# Substitutions in an antibody Fv against a Ralstonia DUF1508 domain-containing protein

Target, a DUF1508 domain-containing protein from Ralstonia: MQRTRNVKRHLWTSRPWRKSVAGHSYLRADGYITRIEAGSAAWRFEVRAIGATEICRCGDGFRSVEAARLAAFDAITDLLLKQAGRPASL

Starting Fv, with heavy (HC) and light (LC) chains each numbered sequentially: VH: QVQLVQSGAEVKKPGASVKVSCKAFGYTFDFFVNHWVRQAPGQGLEWVGWIHSGNGKANYAQKFQGRVTMTRDTSISTAYMELSRLRSDDTAVYYCARTTEDEPWFEIWGQGTMVTVSS VL: DIQMTQSPSSVSASVGDRVTIACRASESIEDYLNWYQQRPGKAPQLLIYAASNLFSGVPSRFSGSGSGTDFTLTINSLQPEDFATYYCQQYEDYHLTFGGGTKLEIK

Co-folded model of the target and the binder:
Amino acid sequence: MQRTRNVKRHLWTSRPWRKSVAGHSYLRADGYITRIEAGSAAWRFEVRAIGATEICRCGDGFRSVEAARLAAFDAITDLLLKQAGRPASL
Amino acid sequence: QVQLVQSGAEVKKPGASVKVSCKAFGYTFDFFVNHWVRQAPGQGLEWVGWIHSGNGKANYAQKFQGRVTMTRDTSISTAYMELSRLRSDDTAVYYCARTTEDEPWFEIWGQGTMVTVSS
Amino acid sequence: DIQMTQSPSSVSASVGDRVTIACRASESIEDYLNWYQQRPGKAPQLLIYAASNLFSGVPSRFSGSGSGTDFTLTINSLQPEDFATYYCQQYEDYHLTFGGGTKLEIK
């Protein structure tokens, strides 16, 4: 269980993240667009559903890009579990 | 609710300049990228360039380098495209369209502005 | 610049037909490709984003496929409102290019 999640998290952070027009790191995956950027004091992430303008999830205060990416993965995993309606099925 | 409204049709002589405006409604202008795409009569779509509405950074297709300037005024949520030293083959409908910073797919388009260049 | 080649340049078809339009990139663009429909006198409208994703409100008879250099737009059971011009557009390098267009005409 924990080992499988750690492998999935590693694969997520190894995906081909690309630079936006404004130079932010982003990824389109799993029905969402995730943006990673430097905040005022630390790294942050924002998650939006594809086609939506509103932020579904966000986080701040991460010490590294990798930490922000992993937090975004956890947020998207939670969103996907809610869509499935089976939080215990994982 | 979300829309782009462009300035009216223009008739210009060769050698003149034209400035087309694109006013945004129903969204936070500064977070998006404005593109300009033109279409000559009976022809296909041609990308002219983009400007980031928030930071003012712009990028132009090589064909238009030196003749096009894209600007914006964030206080009135308006993007502009100015094309100088006009030629008859610049006759086209000029569209503005917006995209996010990340994925430039054009879901919102202006109504188009016909620019006619004739002697 | 990445060149986009569409084929055919035009096609005649009847209501109810299945139509396939091709788009080829001069180099790999992965899945960074969109499809648009343009009716005469109107601005283009987004149909498909990122090669295969149906945009919100677009009828399910439209579908997209492909990756790398070869892409296809398919219209199943053609309707009267589908007679228009179709464009592909790549965005791999933020220096956008459109295909030459495919005009779909009523037979």
């Amino acid at each position: 269980m924990q080992r499988t999640r750690n492998v999935k998290r590693h694969l997520w952070t190894s995906r081909p993240w690309r630079k936006s027009v404004a130079g932010h790191s982003y990824l389109r995956a799993d029905g969402y667009i995730t943006r990673i950027e430097a905040g005022s004091a630390a790294w942050r992430f924002e998650v939006r559903a594809i086609g939506a303008t509103e932020i579904c999830r966000c986080g701040d205060g991460f010490r590294s890009v990798e930490a922000a990416r992993l937090a975004a993965f956890d947020a998207i995993t939670d969103l996907l579990l809610k869509q499935a309606g089976r939080p215990a099925s994982l | 609710q979300v829309q782009l409204v462009q300035s009216g049709a223009e008739v210009k002589k060769p050698g003149a300049s034209v400035k087309v405006s694109c006013k945004a409604f129903g969204y936070t202008f500064d977070f998006f990228v404005n593109h300009w795409v033109r279409q000559a009569p009976g022809q296909g779509l041609e990308w002219v360039g983009w400007i980031h509405s928030g930071n003012g950074k712009a990028n132009y297709a090589q064909k238009f380098q030196g003749r096009v300037t894209m600007t914006r005024d964030t206080s009135i949520s308006t993007a502009y495209m100015e094309l100088s030293r006009l030629r008859s083959d610049d006759t086209a409908v000029y569209y503005c369209a917006r995209t996010t910073e990340d994925e430039p797919w054009f879901e919102i388009w202006g109504q188009g502005t016909m620019v006619t260049v004739s002697s | 610049d990445i060149q986009m080649t569409q084929s055919p340049s035009s096609v005649s078809a009847s209501v109810g037909d299945r139509v396939t339009i091709a788009c080829r990139a001069s180099e790999s663009i992965e899945d960074y490709l969109n499809w648009y429909q343009q009716r005469p006198g109107k601005a283009p409208q987004l149909l498909i984003y990122a090669a295969s994703n149906l945009f919100s409100g677009v009828p399910s008879r439209f579908s997209g496929s492909g990756s790398g250099t070869d892409f296809t737009l398919t219209i199943n059971s053609l309707q009267p409102e589908d007679f228009a011009t179709y464009y592909c557009q790549q965005y791999e390098d933020y220096h956008l290019t459109f295909g030459g267009g495919t005009k779909l005409e009523i037979k």

All structures and binding outcomes here were predicted by computation, and none was measured.

## Trial 1: HC E to Q at position 101, HC D to Y at position 102, LC Y to W at position 94

Computed binding went down, so the starting design remained the parent. Both HC positions lost salt bridges to target R35, although HC Y102 packed against it. LC W94 still touched target V21 but lacked the tyrosine's hydrogen bonds to target R18, K19 and Y26. Any of these losses could have contributed.

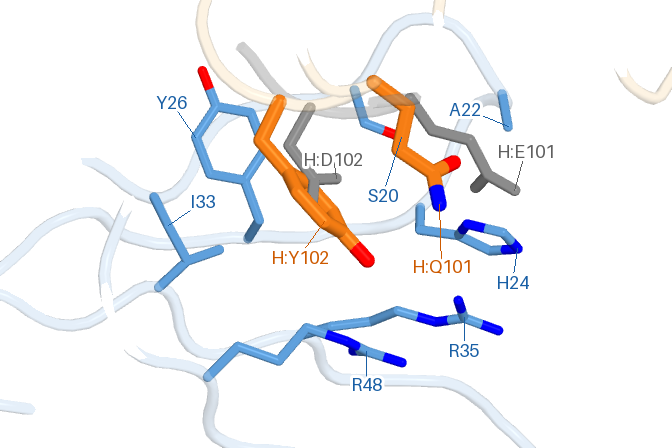
HC Q101 and Y102 are shown with target H24, Y26 and R35 (old side chains gray, new ones orange, target blue). Here and below, any dashes link polar atoms that lie close in one sampled model; the description keeps to bonds found in a majority of the models.

## Trial 2: HC H to Y at position 52, LC E to S at position 92

Predicted affinity rose, and this design became the parent. In CDR-H2, Y52 packed against target V21 and A22, which the histidine had only grazed; the larger ring plausibly covered this nonpolar loop better. LC S92 preserved a hydrogen bond to target R18, made through the binder's backbone.

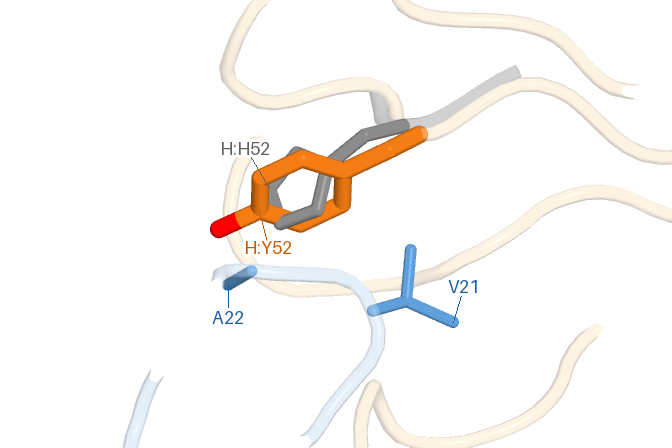
HC H to Y at position 52 is shown with target V21 and A22.

## Trial 3: HC F to E at position 31, HC D to F at position 102, LC H to S at position 95

The result was a predicted gain, and all three substitutions were kept. In CDR-H3, F102 gave up the aspartate's salt bridge to target R48 but extended its packing from target Y26 to S20, I33 and R35. That broader coverage may explain the gain, though the other two substitutions, neither in steady contact, could have contributed.

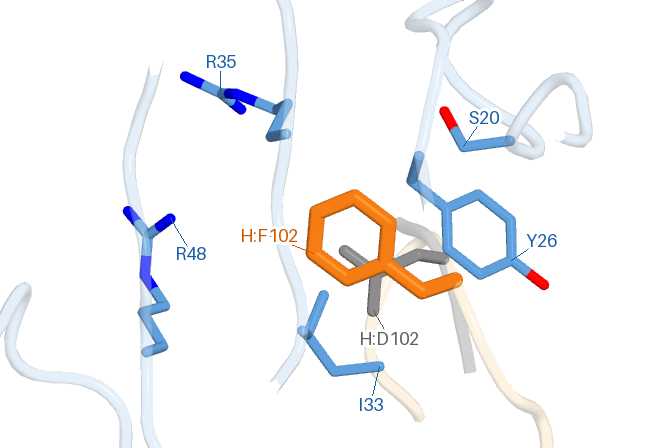
HC D to F at position 102 appears with target S20, Y26, I33 and R35.

## Trial 4: HC E to S at position 101, HC F to Y at position 102

Predicted affinity fell, and the parent stayed. HC S101 held its backbone hydrogen bond to target V21 but, being short and neutral, lost the glutamate's contacts with target S20, A22, H24 and R35. HC Y102 no longer packed against target S20 or R35.

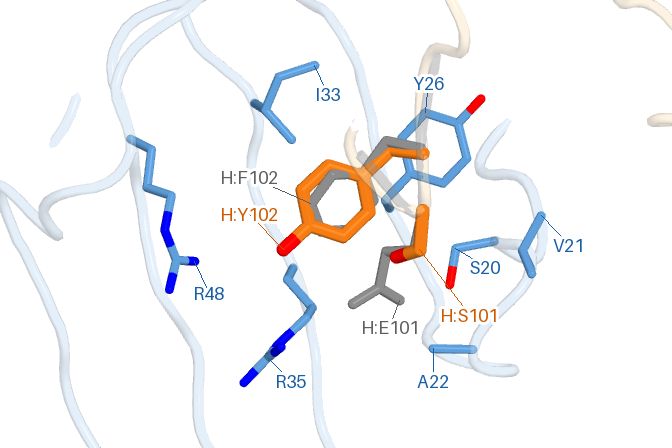
The new HC S101 and Y102 appear with target S20, Y26 and R35.

## Trial 5: HC W to Y at position 50, HC E to Y at position 101

This pair brought a large predicted loss and was dropped. In the parent, HC W50 lay against target V21 and HC E101 paired with target R35. The variant could not be placed reliably on the target, so its contacts were unknown.

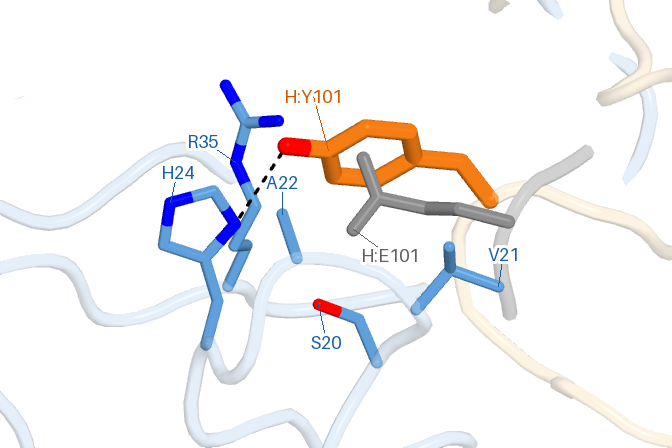
HC E to Y at position 101 is shown with target S20, H24 and R35.

## Trial 6: HC E to D at position 101, LC Y to H at position 94

Computed binding went down, and neither substitution was kept. The shorter HC D101 retained the salt bridge to target R35 but lost the hydrogen bond to target H24. In CDR-L3, H94 bonded to the backbone of target K19 but not to target R18 or Y26. Reach may have mattered at both positions.

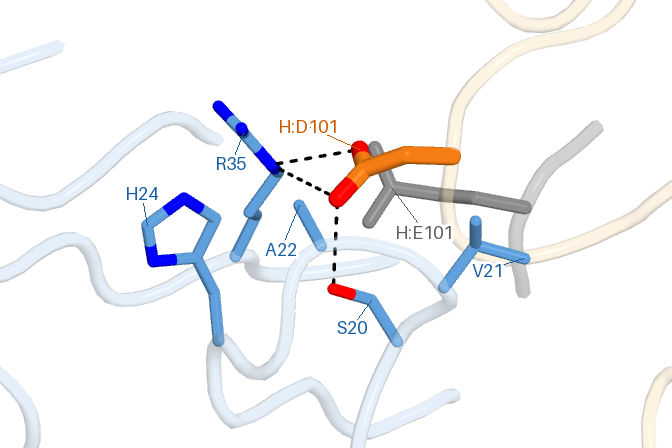
HC E to D at position 101 appears with target S20, H24 and R35.

## Trial 7: HC D to T at position 30, HC T to D at position 100

Computed binding went up, making this the parent. Neither position, in CDR-H1 and CDR-H3 respectively, touched the target steadily before or after, so the contacts did not explain the gain.

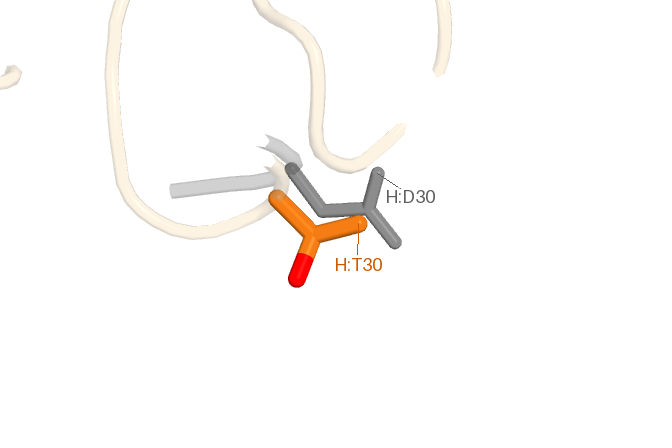
HC D to T at position 30 is shown, with no target residue near enough to draw.

## Trial 8: HC F to S at position 29, HC W to I at position 105

Predicted affinity rose, and both substitutions were carried forward. HC S29 just brushed target T53, while HC I105 only grazed target I50, where the tryptophan had packed. HC F32 also lost its contact with target T53. The reduced packing offered no clear reason for the gain.

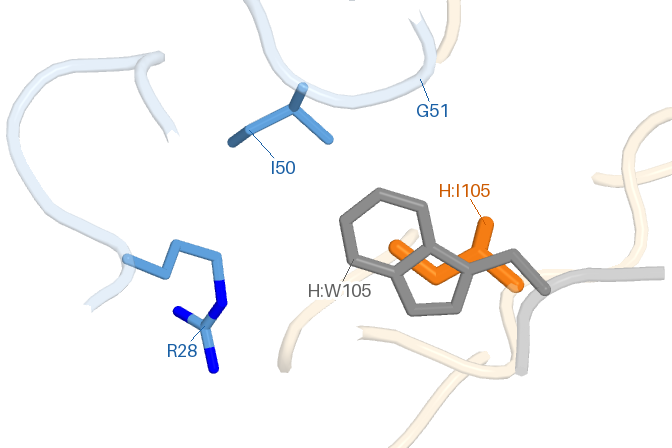
HC W to I at position 105 appears with target R28, I50 and G51.

## Trial 9: LC Y to L at position 49, LC S to Y at position 92

A predicted loss left the parent in place. The framework residue LC L49 still lay against target I50, and LC Y92 kept the backbone hydrogen bond to target R18. These preserved contacts left the loss unexplained.

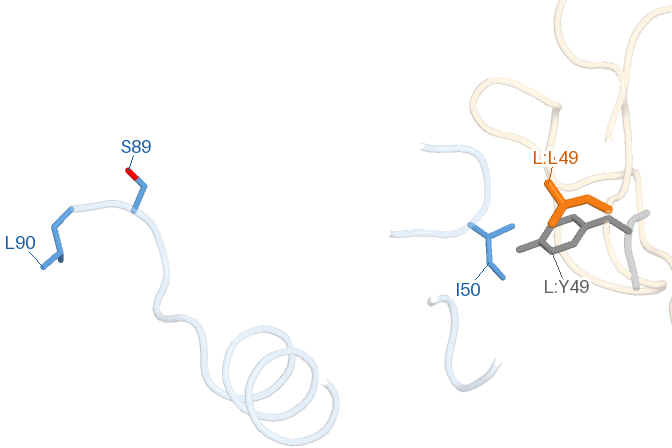
LC Y to L at position 49 is shown with target I50, S89 and L90.

## Trial 10: HC F to Y at position 102, LC F to Q at position 55, LC Y to W at position 94

Predicted affinity fell sharply, and the set was discarded. HC Y102 added hydrogen bonds to target R35 and R48, and LC position 55 remained without steady contact. LC W94 lost every contact except target V21, a plausible cause, though one not tested alone.

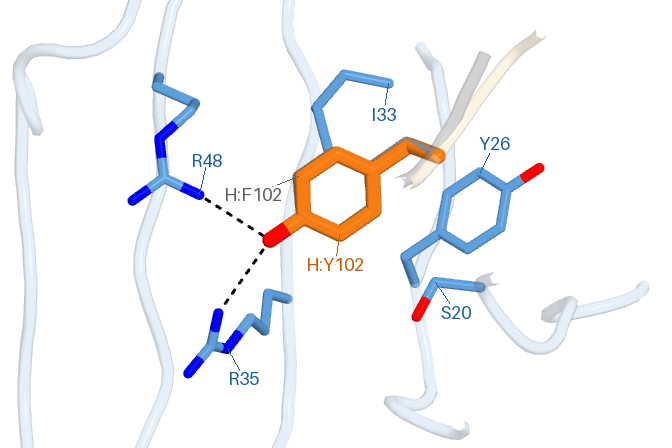
HC F to Y at position 102 appears with target Y26, R35 and R48.

## Trial 11: HC V to L at position 33, LC F to V at position 55

Computed binding went down steeply, so the parent stayed. HC L33 still packed against target V21, and LC V55 made no steady contact. Target R35 switched its salt bridge from HC E101 to HC E31, hinting that the longer leucine may have disturbed the local fit.

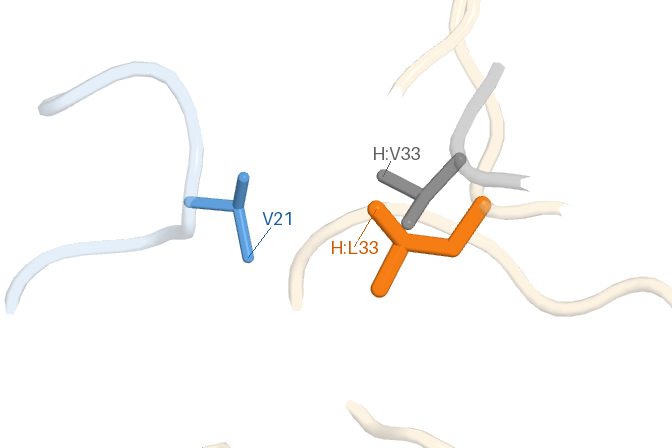
HC V to L at position 33 is shown with target V21.

## Trial 12: HC E to Q at position 101, LC Y to W at position 94

The predicted loss was large, and both substitutions were dropped. HC Q101 kept hydrogen bonds to target S20 and H24, but its neutral amide could not form the salt bridge to target R35. LC W94, lacking a hydroxyl, lost the bonds to target R18 and Y26.

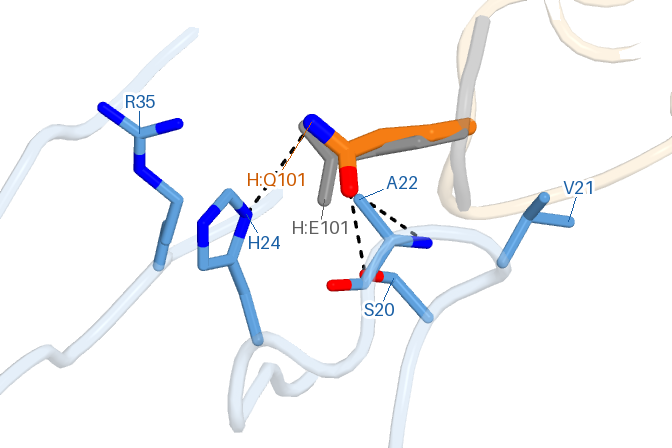
HC E to Q at position 101 appears with target S20, H24 and R35.

## Trial 13: HC D to L at position 100, HC F to Q at position 102

Predicted affinity fell far below that of the parent, which was retained. HC L100 gained packing against target R48, while HC Q102 lost it against target R35. Removing an aromatic ring, or a negative charge near these arginines, may have outweighed the new contacts.

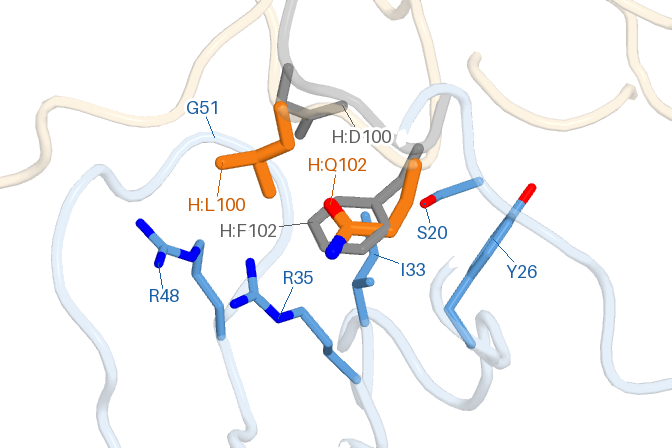
The new HC L100 and Q102 are shown with target Y26, R35 and R48.

## Trial 14: HC S to N at position 29, HC W to V at position 50

A large predicted loss ruled this pair out. No dependable model of the complex emerged. Valine may have been too small to replace HC W50 against target V21, but no new contacts could confirm that.

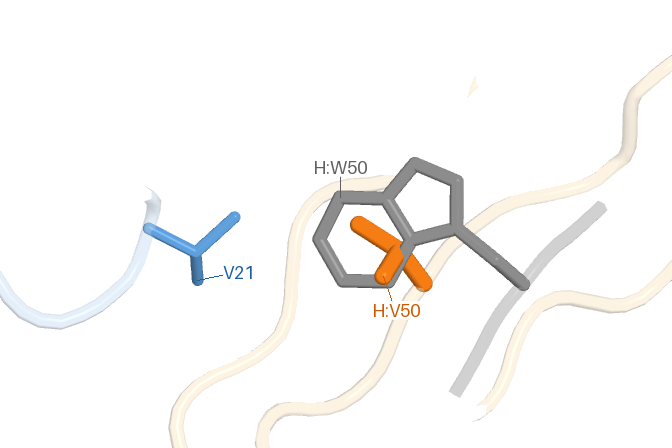
HC W to V at position 50 appears with target V21.

## Trial 15: LC F to E at position 55, LC Y to T at position 94

Computed binding went down, leaving the parent unchanged. Neither new residue touched the target steadily. Threonine was probably too short to span target R18, K19, S20, V21 and Y26 as LC Y94 had.

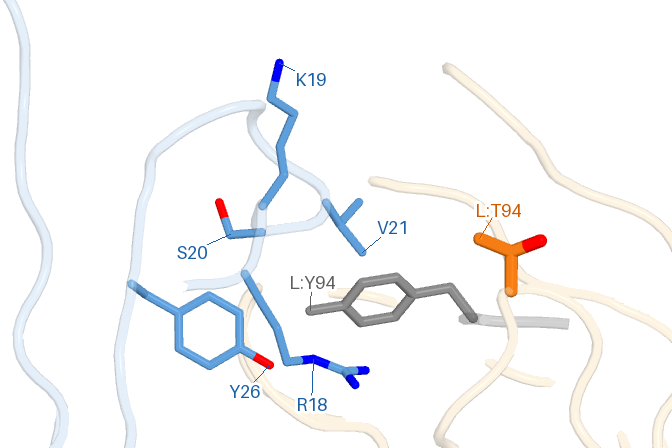
LC Y to T at position 94 is shown with target R18, V21 and Y26.

## Trial 16: LC Y to T at position 32, LC Y to D at position 49

Predicted affinity fell, and the pair was not kept. LC D49 traded packing against target I50 for a salt bridge to target R28, which LC D31 lost. LC T32 scarcely reached target R18, and LC Y91 and S92 lost their backbone bonds to it. New salt bridges to target R15 and R18 apparently did not compensate.

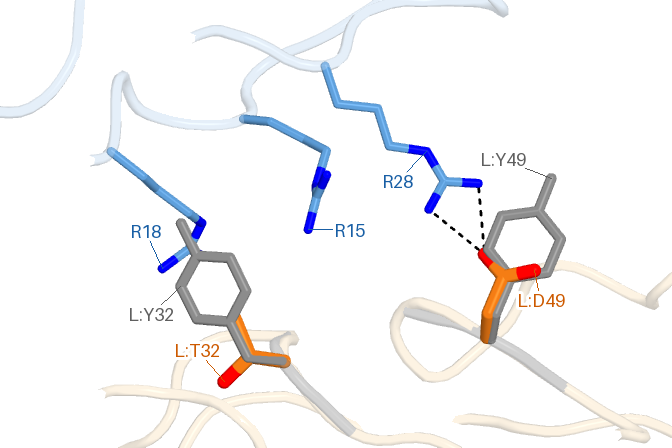
LC T32 and D49 appear with target R15, R18 and R28, with the old binder overlaid on the new pose.

## Trial 17: HC E to D at position 107, LC Y to W at position 94

Computed binding went down sharply, and the parent stood. HC position 107 had no steady contact in either form. LC W94 touched only target V21, so the missing hydrogen bonds to target R18, K19 and Y26 were the likelier cause.

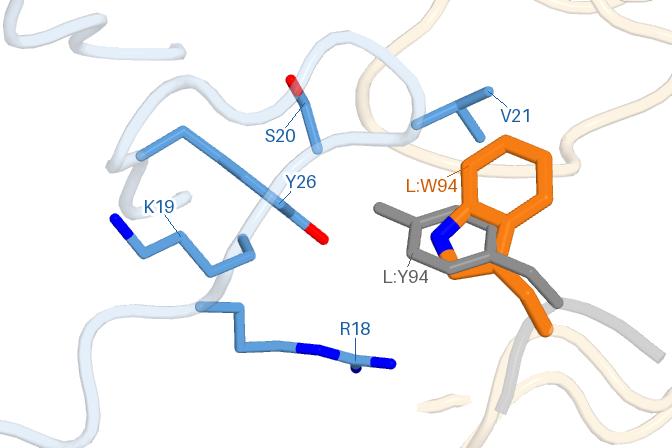
LC Y to W at position 94 is shown with target R18, K19 and Y26.

## The final design and what the predictions favored

The best design came from trial 8, with predicted binding far above that of the start. It carried the new residues HC S29, T30, E31, Y52, D100, F102 and I105, and LC S92 and S95.

Final sequence: VH: QVQLVQSGAEVKKPGASVKVSCKAFGYTSTEFVNHWVRQAPGQGLEWVGWIYSGNGKANYAQKFQGRVTMTRDTSISTAYMELSRLRSDDTAVYYCARTDEFEPIFEIWGQGTMVTVSS VL: DIQMTQSPSSVSASVGDRVTIACRASESIEDYLNWYQQRPGKAPQLLIYAASNLFSGVPSRFSGSGSGTDFTLTINSLQPEDFATYYCQQYSDYSLTFGGGTKLEIK

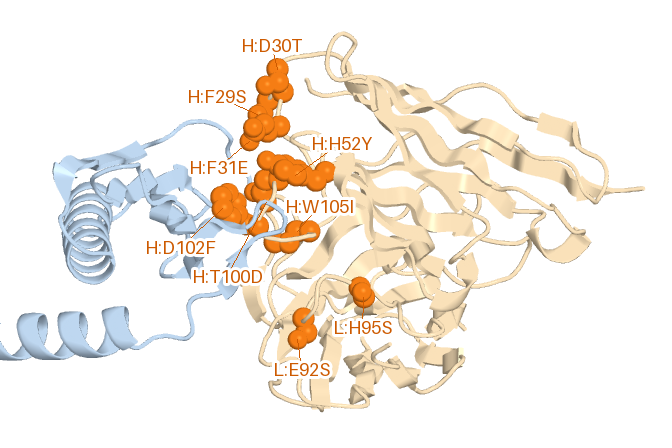
The final complex is shown with the target pale blue, the binder pale orange and substituted side chains as orange spheres.

No substitution was tested alone, so individual preferences were inferred. In CDR-H3, the predictions favored E101, with the charge to pair with target R35 and the length to reach target H24, beside a nonpolar ring, F102, against target Y26 and I33. They also favored LC Y94, whose ring and hydroxyl combined packing with hydrogen bonds to target R18 and Y26.

Around that core, HC V33, W50 and Y52 enclosed target V21, while the acidic HC E103 and LC D31 paired with target R28. LC Y32 and the backbones of LC Y91 and S92 held target R18, and LC Y49 covered target I50.

The predictions disfavored every design that replaced HC W50, HC E101 or LC Y94, even with similar residues. They also argued against giving up these established contacts for extra hydrogen bonds or salt bridges elsewhere.